# Reading a nanobody interface, mutation by mutation

Let's begin with the surface our nanobody covers: a loop running into a short strand, with one face of a helix alongside. It offers exposed backbone, a few charges and some aromatic rings, and it belongs to a HIT domain-containing protein from Actinomycetes.

Here is that target: MSAACTFCRIVAGDAPAQVMARWQDAIAIVPLSPVTEGHVLVIPTVHVVDATEDPRVAGVVMQCAAEYAASVGGALNLITSKGREATQTVFHLHIHVVPRAAADGLPLPWTPQQEQRTA

And here is the starting nanobody: QVQLVESGGGLVQAGGSLRLSCAASGFTIRGQSAYWYRQAPGKEREWVAAIIGPGDRIRYADSVKGRFTISRDNAKNTVYLQMNSLKPEDTAVYYCNVLKRVSRGISLAYWGQGTQVTVSA

Computed backbone of the complex, before any changes:
Amino acid sequence: MSAACTFCRIVAGDAPAQVMARWQDAIAIVPLSPVTEGHVLVIPTVHVVDATEDPRVAGVVMQCAAEYAASVGGALNLITSKGREATQTVFHLHIHVVPRAAADGLPLPWTPQQEQRTA
Amino acid sequence: QVQLVESGGGLVQAGGSLRLSCAASGFTIRGQSAYWYRQAPGKEREWVAAIIGPGDRIRYADSVKGRFTISRDNAKNTVYLQMNSLKPEDTAVYYCNVLKRVSRGISLAYWGQGTQVTVSA
């Protein structure tokens, strides 16, 4: 556990978070700036920087994220990012569960290309 | 039918005390993590206190340390928040959140309806 990592502190109960679910190996919390109602981060209790540091941990946390997503239902994206160019700002693996609705205005990487092709 | 019902809110003068209760039905709270949050009008919901299970580690927000005490009574299936030395800035709707085990390996958050606490100057 890294004392400097905010997510490690949240996992340990040493920093505040709005907790939405818990597993033995993961926790689901509300992010500080949610992009939509129901947006959560699923975070492994083990500190790894991103999905590529230890694929076994990535697999476990994705399973937890899928279980959470199934429990809430509806359309959604499961997104994890590696590196600053992919917008990662906290270097502790986390999976965004982002609920989606028609015309919600949330773009994906391919949204501009799809809009260009239909224009 | 899972329910959490908060009670014990009300109007109190600054310096006073209130004890909030969060009674659970439809599941046992023993060993479960429990949280108190509060939300003042026009503000984001903020965390106040936690009992984090198993092991029942207790944590408080800096703004309430030394004044508030969270506890759990397993026999009454109830979580409490004892609030002493109340200040006007403690005015908010207080919400109880308890994690309920819903299958092997996952606990999901359940919320009460909230109870209003108003602290007059």
């Amino acid at each position: 556990m890294s004392a400097a990592c905010t997510f490690c502190r949240i996992v340990a109960g040493d920093a505040p978070a709005q907790v939405m679910a818990r597993w033995q190996d993961a926790i689901a919390i509300v992010p500080l700036s949610p992009v939509t109602e129901g947006h959560v981060l699923v975070i492994p209790t083990v500190h790894v920087v991103d999905a590529t540091e230890d694929p076994r941990v990535a697999g476990v946390v994705m399973q937890c994220a899928a279980e959470y997503a199934a429990s809430v239902g509806g359309a959604l994206n499961l997104i994890t990012s590696k590196g600053r160019e992919a917008t990662q700002t906290v270097f502790h693996l986390h999976i965004h569960v982002v609920p989606r609705a028609a015309a919600d205005g949330l773009p994906l990487p391919w949204t501009p290309q799809q809009e260009q092709r239909t224009a | 039918q899972v329910q959490l019902v908060e009670s014990g809110g009300g109007l109190v003068q600054a310096g006073g005390s209130l004890r909030l209760s969060c009674a659970a039905s439809g599941f046992t709270i023993r060993g479960q993590s429990a949280y108190w949050y509060r939300q003042a009008p026009g503000k984001e919901r903020e965390w106040v206190a936690a009992i984090i299970g198993p092991g029942d580690r207790i944590r408080y927000a800096d703004s309430v340390k030394g004044r508030f005490t969270i506890s759990r009574d397993n026999a009454k299936n109830t979580v409490y928040l004892q609030m002493n030395s109340l200040k006007p800035e403690d005015t908010a709707v207080y919400y109880c959140n308890v994690l309920k085990r819903v299958s092997r390996g996952i606990s999901l958050a359940y919320w009460g309806q909230g109870t209003q606490v108003t602290v007059s100057a």

Every structure and binding change here is computed, with nothing measured at the bench. Residues are numbered sequentially along each chain, without an antibody numbering scheme.

At the start, the binder's CDR2 meets target Ala12 to Asp14. Binder Tyr35, Tyr37, Trp47 and Trp111 cover target Pro16 to Val19. CDR3 follows the target strand from Val19 to Trp23 and reaches Tyr68 on the helix. This design is our running best until a variant beats it.

## 1. R59N+G105E

Binder Arg59, in CDR2, forms a salt bridge with target Asp14, rests against Gly13 and hydrogen-bonds to its backbone. Binder Gly105, in CDR3, only grazes target Arg22, Trp23 and Gln24.

The R59N+G105E variant is predicted to be a far weaker binder than the running best. No reliable complex emerges. Asparagine is short and neutral, so losing the salt bridge is a plausible cause, but either mutation could be responsible.

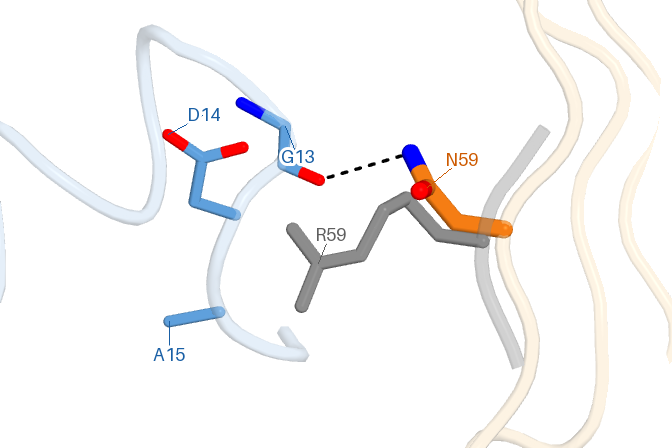
R59N beside target Gly13, Asp14 and Ala15, with the old side chain gray, the new one orange and the target residues blue. Throughout, dashed lines are the polar contacts of just the one model drawn; the text follows the consensus of the predictions, so the two can differ.

## 2. I52E+P54V

Both positions lie in the binder's CDR2. Ile52 leans on target Gly13, while Pro54 has no consistent partner.

Once I52E+P54V is in the sequence, affinity is expected to be much lower. The binder cannot be placed with confidence. A carboxylate may be costly where a hydrocarbon sat, or removing proline may loosen the loop.

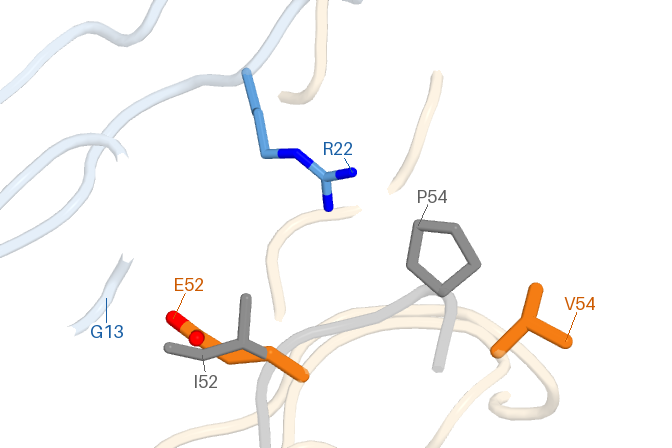
I52E+P54V laid onto the earlier design's pose, with target Gly13 and Arg22.

## 3. R59Y+G105L

We return to binder Arg59, which holds target Gly13 and Asp14, and binder Gly105, at the fringe of target Arg22 to Gln24.

Carrying R59Y+G105L, the binder is predicted to attach far less firmly. There is no trustworthy arrangement to inspect. Tyrosine cannot supply arginine's charge, and leucine adds bulk to CDR3, so again we have two suspects.

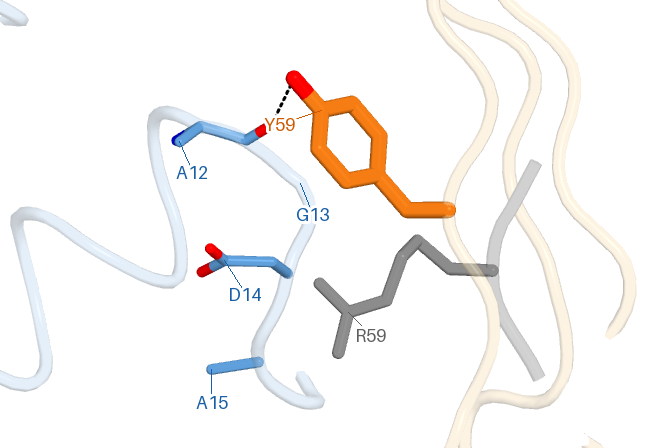
R59Y with target Ala12, Gly13, Asp14 and Ala15.

## 4. S33T+A109W

Binder Ser33, in CDR1, makes no lasting contact. Binder Ala109, in CDR3, sits against target Met20, and their backbones share a hydrogen bond.

In the computation, S33T+A109W appears to impair binding severely. The complex is left undefined. Paired backbones hold the chains close, so tryptophan may not fit where alanine did, although this pair doesn't isolate it.

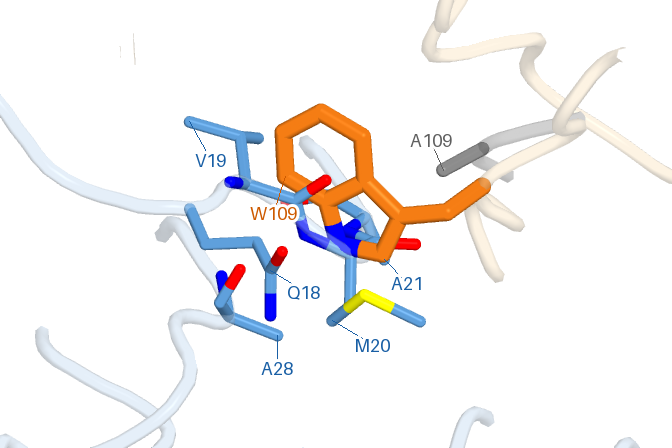
A109W overlaid on the earlier design's pose, with target Gln18 to Ala21 and Ala28.

## 5. L99I

Binder Leu99, in CDR3, nestles against target Val19 and Arg22. Isoleucine has the same atoms, differently branched.

L99I is a large predicted loss for binding. No convincing binding position remains. Branching nearer the backbone may spoil the fit or shift CDR3, a reminder that similar chemistry doesn't guarantee similar shape.

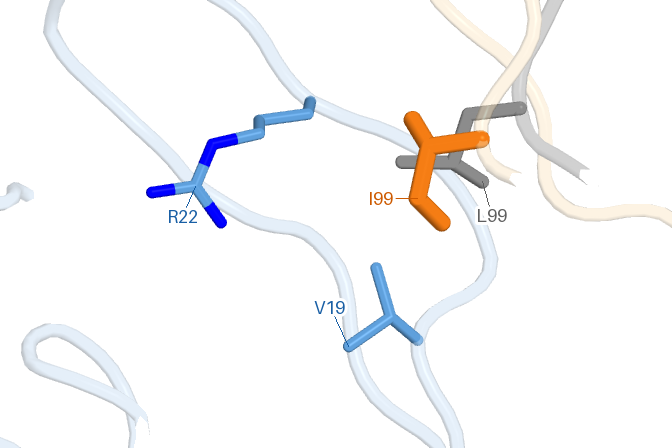
L99I next to target Val19 and Arg22.

## 6. G105L

Now binder Gly105, which just brushes target Arg22, Trp23 and Gln24, changes alone.

The G105L variant is modelled as a much weaker binder than the running best. Its placement is too uncertain to read contacts, but a bulky, greasy side chain may disturb this part of the loop. Notice that G105L could account for variant 3 by itself, leaving the effect of R59Y unknown.

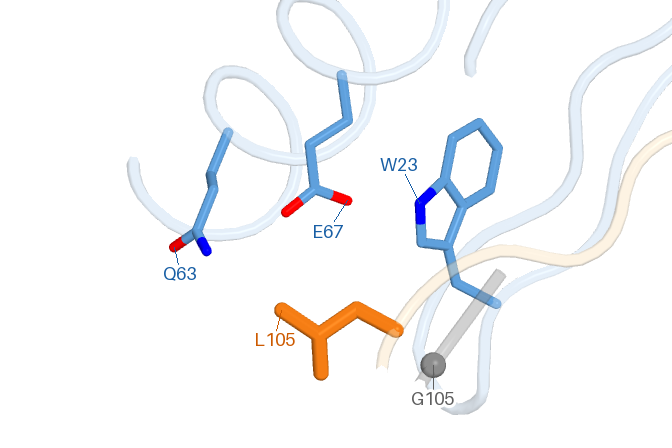
G105L with target Trp23, Gln63 and Glu67.

## 7. I106Y+S107Y

In the binder's CDR3, Ile106 touches target Trp23, and Ser107 pairs its backbone with that of target Arg22.

With I106Y+S107Y in the sequence, predicted affinity is about unchanged, so we keep the starting design. Binder Tyr106 contacts target Trp23 and Glu67 and hydrogen-bonds to Ser71. Binder Tyr107 keeps the backbone bond and lies against Arg22, while binder Trp111 picks up target Met20. There seems to be room for rings here, though extra contacts need not add strength.

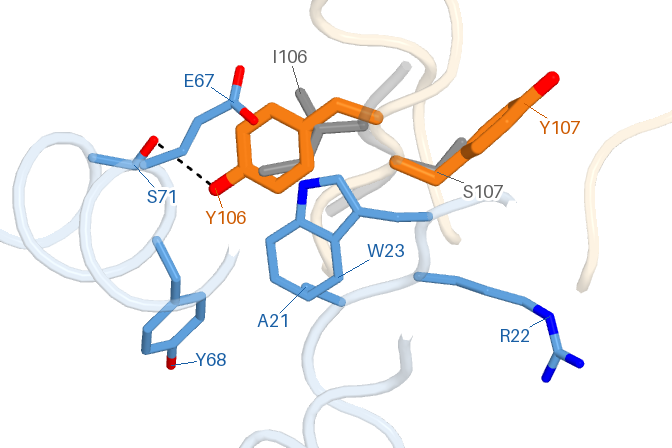
I106Y+S107Y with target Arg22, Trp23, Glu67, Tyr68 and Ser71.

## 8. L108N+A109L

Further along CDR3, binder Leu108 presses on target Tyr68, and binder Ala109 holds target Met20 through packing and a backbone bond.

Carrying L108N+A109L, the binder is expected to attach much less firmly. We get no dependable complex. Polar asparagine may be a poor partner for the tyrosine ring, and leucine may crowd the paired backbones.

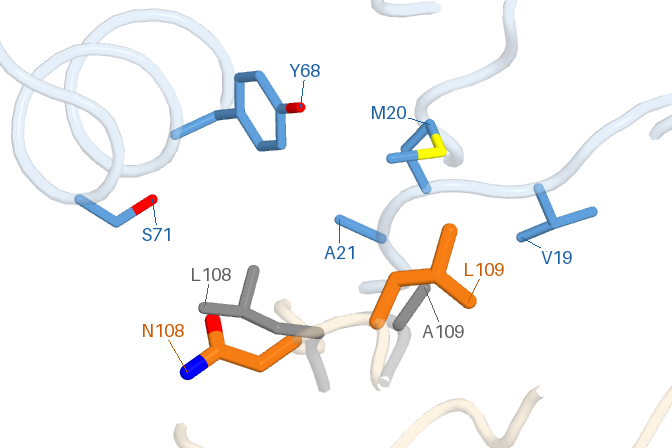
L108N+A109L laid onto the earlier design's pose, near target Val19, Met20, Ala21, Tyr68 and Ser71.

## 9. S107N+L108N

Binder Ser107 bonds to the backbone of target Arg22, and its neighbour Leu108 provides the contact with target Tyr68.

S107N+L108N appears to weaken modelled binding sharply. The nanobody finds no well-defined seat. Since position 107 has accepted tyrosine, suspicion falls on L108N, which this variant shares with the previous one.

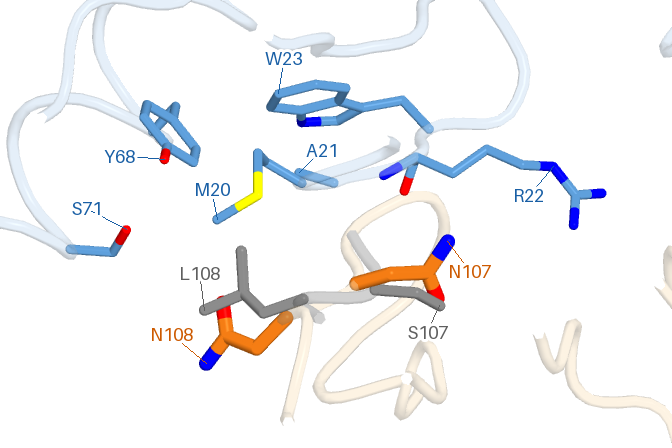
S107N+L108N with target Met20 to Trp23, Tyr68 and Ser71.

## 10. I106F

Binder Ile106 rests on target Trp23. Phenylalanine keeps the position hydrophobic and makes it aromatic.

I106F is a predicted gain for binding, and this variant becomes the running best. Phe106 touches target Trp23, Glu67, Tyr68 and Ser71. Elsewhere, binder Ser103 gains a hydrogen bond to target Glu67, and binder Trp111 meets target Met20. The broad ring probably fills the space between strand and helix better than isoleucine does.

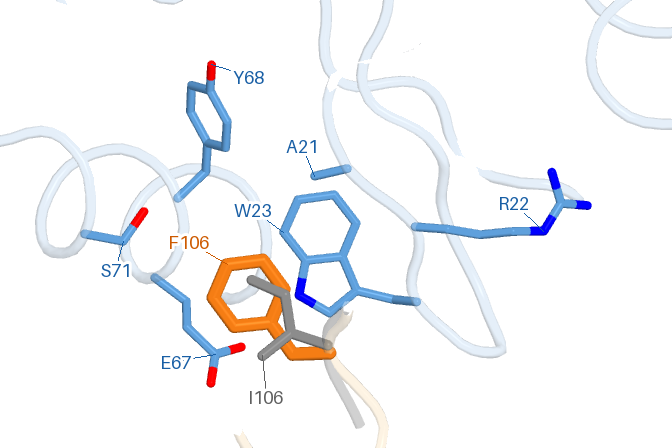
I106F among target Trp23, Glu67, Tyr68 and Ser71.

## 11. F106Y+S107D

Binder Phe106 now spans target Trp23 and the helix, while binder Ser107 still pairs with the backbone of target Arg22.

The F106Y+S107D variant is predicted to bind about as well as the running best, which stays in place. Tyr106 keeps target Trp23 and Glu67, and trades packing against Tyr68 and Ser71 for a hydrogen bond to Ser71. Asp107 retains the backbone bond but forms no salt bridge with Arg22. Position 107 is probably tolerant because its backbone does the work.

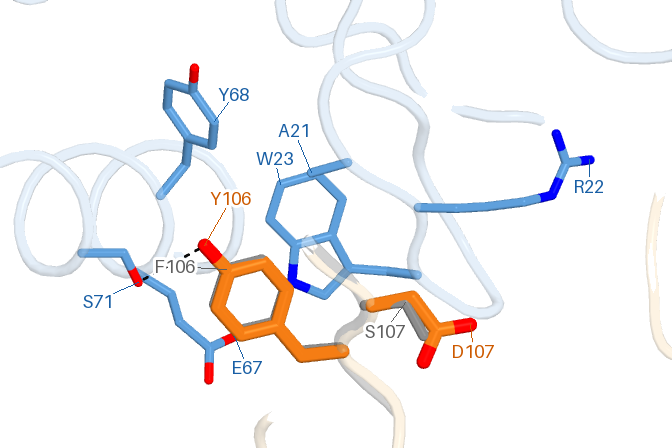
F106Y+S107D with target Arg22, Trp23, Glu67, Tyr68 and Ser71.

## 12. F106Y+L108N

Binder Phe106 and Leu108 both touch target Tyr68, with Phe106 also reaching target Trp23, Glu67 and Ser71.

Once F106Y+L108N is in the sequence, computed affinity is far lower. No credible complex is found. Tyr106 has been tolerated twice, whereas every variant with Asn108 fares badly. That points toward a need for leucine's hydrophobic contact, although L108N has not been tested alone.

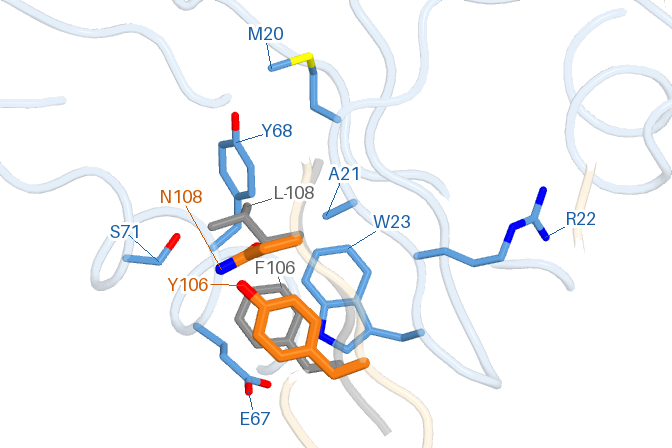
F106Y+L108N with target Met20, Trp23, Glu67, Tyr68 and Ser71.

## 13. S33D

Back in CDR1, binder Ser33 has no stable partner on the target. Aspartate gives it a negative charge.

Carrying S33D, the binder is predicted to attach more firmly, so S33D joins I106F in the running best. Asp33 lies against target Arg22 and forms a salt bridge with it, and binder Tyr35 gains a hydrogen bond to the same arginine. The carboxylate may hold that flexible side chain where the tyrosine can reach it.

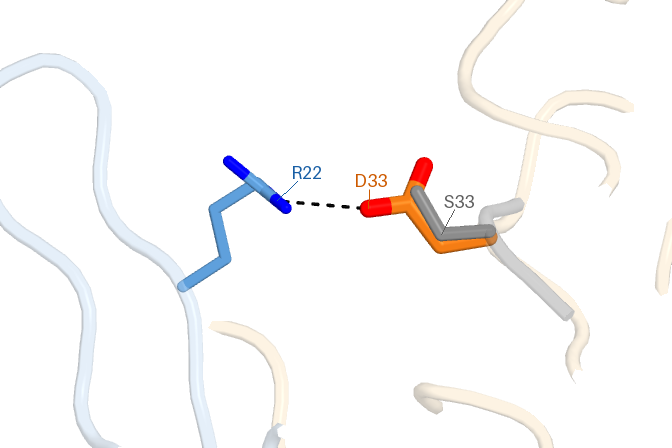
S33D beside target Arg22.

## 14. G105N

Binder Gly105 still only skims target Arg22, Trp23 and Gln24. This time it becomes asparagine.

G105N appears to have little effect on computed binding, and we don't carry it forward. Asn105 skims the same residues, and the hydrogen bond from binder Ser103 to target Glu67 disappears. So glycine seems not to be essential. Leucine's trouble may lie in its shape or hydrophobicity, though it was tried in an earlier design.

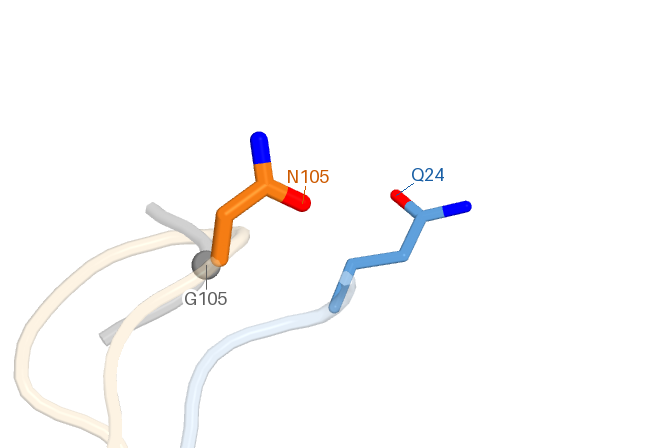
G105N near target Gln24.

## 15. D33T

Binder Asp33 contacts target Arg22 and pairs with its charge. Threonine is similar in size but neutral.

D33T is a predicted loss for binding, so Asp33 stays. Thr33 has no persistent target contact, and binder Tyr35 loses its hydrogen bond to Arg22. With both serine and threonine falling short of aspartate, charge is the likely difference.

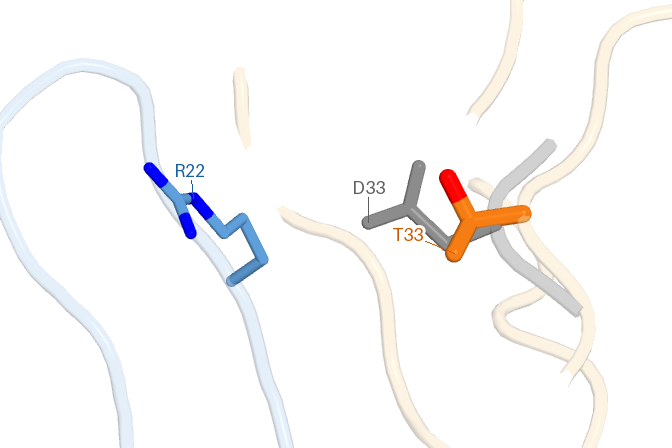
D33T beside target Arg22.

## 16. T28S+Q32R

Binder Thr28 and Gln32 both sit in CDR1, and neither keeps a hold on the target.

The T28S+Q32R variant is predicted to be a stronger binder than the running best, and replaces it. Neither new residue makes a regular target contact. Binder Arg57 regains a hydrogen bond to the backbone of target Ala12, also seen in the starting design. An indirect effect on the loops is possible, but the contacts don't explain the gain or tell us which mutation matters.

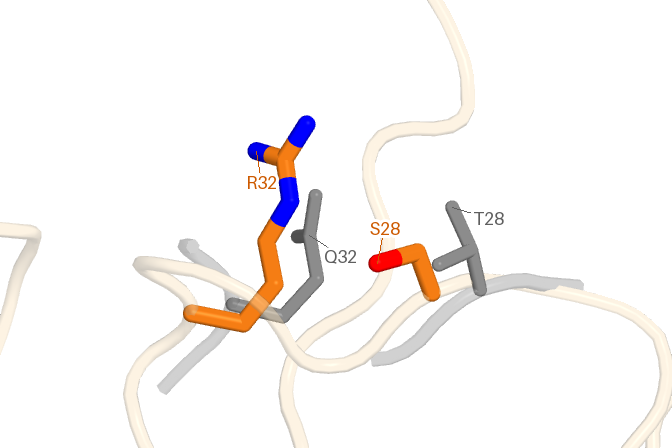
T28S+Q32R, with no target residue close enough to be drawn.

## What this target wants

Our best design overall carries T28S+Q32R+S33D+I106F. It is predicted to bind far better than the start, with moderate confidence in its modelled interface.

Here is its sequence: QVQLVESGGGLVQAGGSLRLSCAASGFSIRGRDAYWYRQAPGKEREWVAAIIGPGDRIRYADSVKGRFTISRDNAKNTVYLQMNSLKPEDTAVYYCNVLKRVSRGFSLAYWGQGTQVTVSA

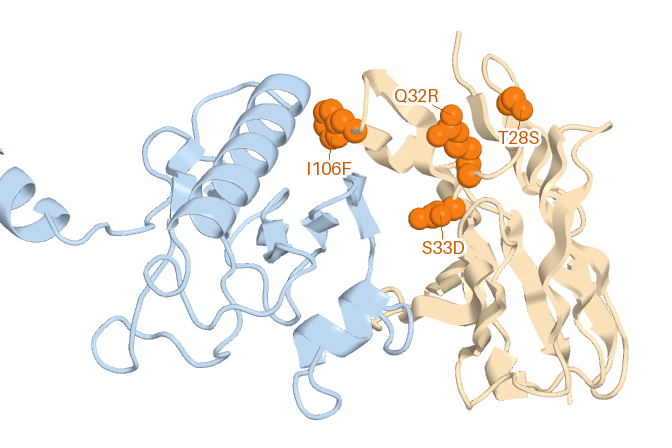
The whole final complex, with the target pale blue, the binder pale orange and the side chains that differ from the start as orange spheres.

The predictions favor a binder that satisfies the target's exposed backbone. Binder Tyr37 and Asn97 hydrogen-bond to target Val19, with Tyr37 also reaching Ala17, while binder positions 107 and 109 pair with target Arg22 and Met20. Around them, binder Tyr35 and Leu99 cover target Val19, and binder Trp47 and Trp111 cover target Pro16, Gln18 and Met20. Binder Arg57 and Arg59 hold target Ala12 to Asp14.

On that foundation, the predictions favor aspartate at binder position 33, facing target Arg22, and an aromatic ring at 106, between target Trp23 and the helix, with phenylalanine the best supported. They also favor keeping hydrophobic Leu108 against target Tyr68. Binder position 107 accepts quite different side chains, and Ser28 with Arg32 is favored as a pair, for unclear reasons.

In the binder, they argue directly against isoleucine at 99, leucine at 105 and threonine in place of Asp33. From paired mutations only, they also caution against asparagine at 108, bulk at 109, replacing Arg59, and I52E+P54V.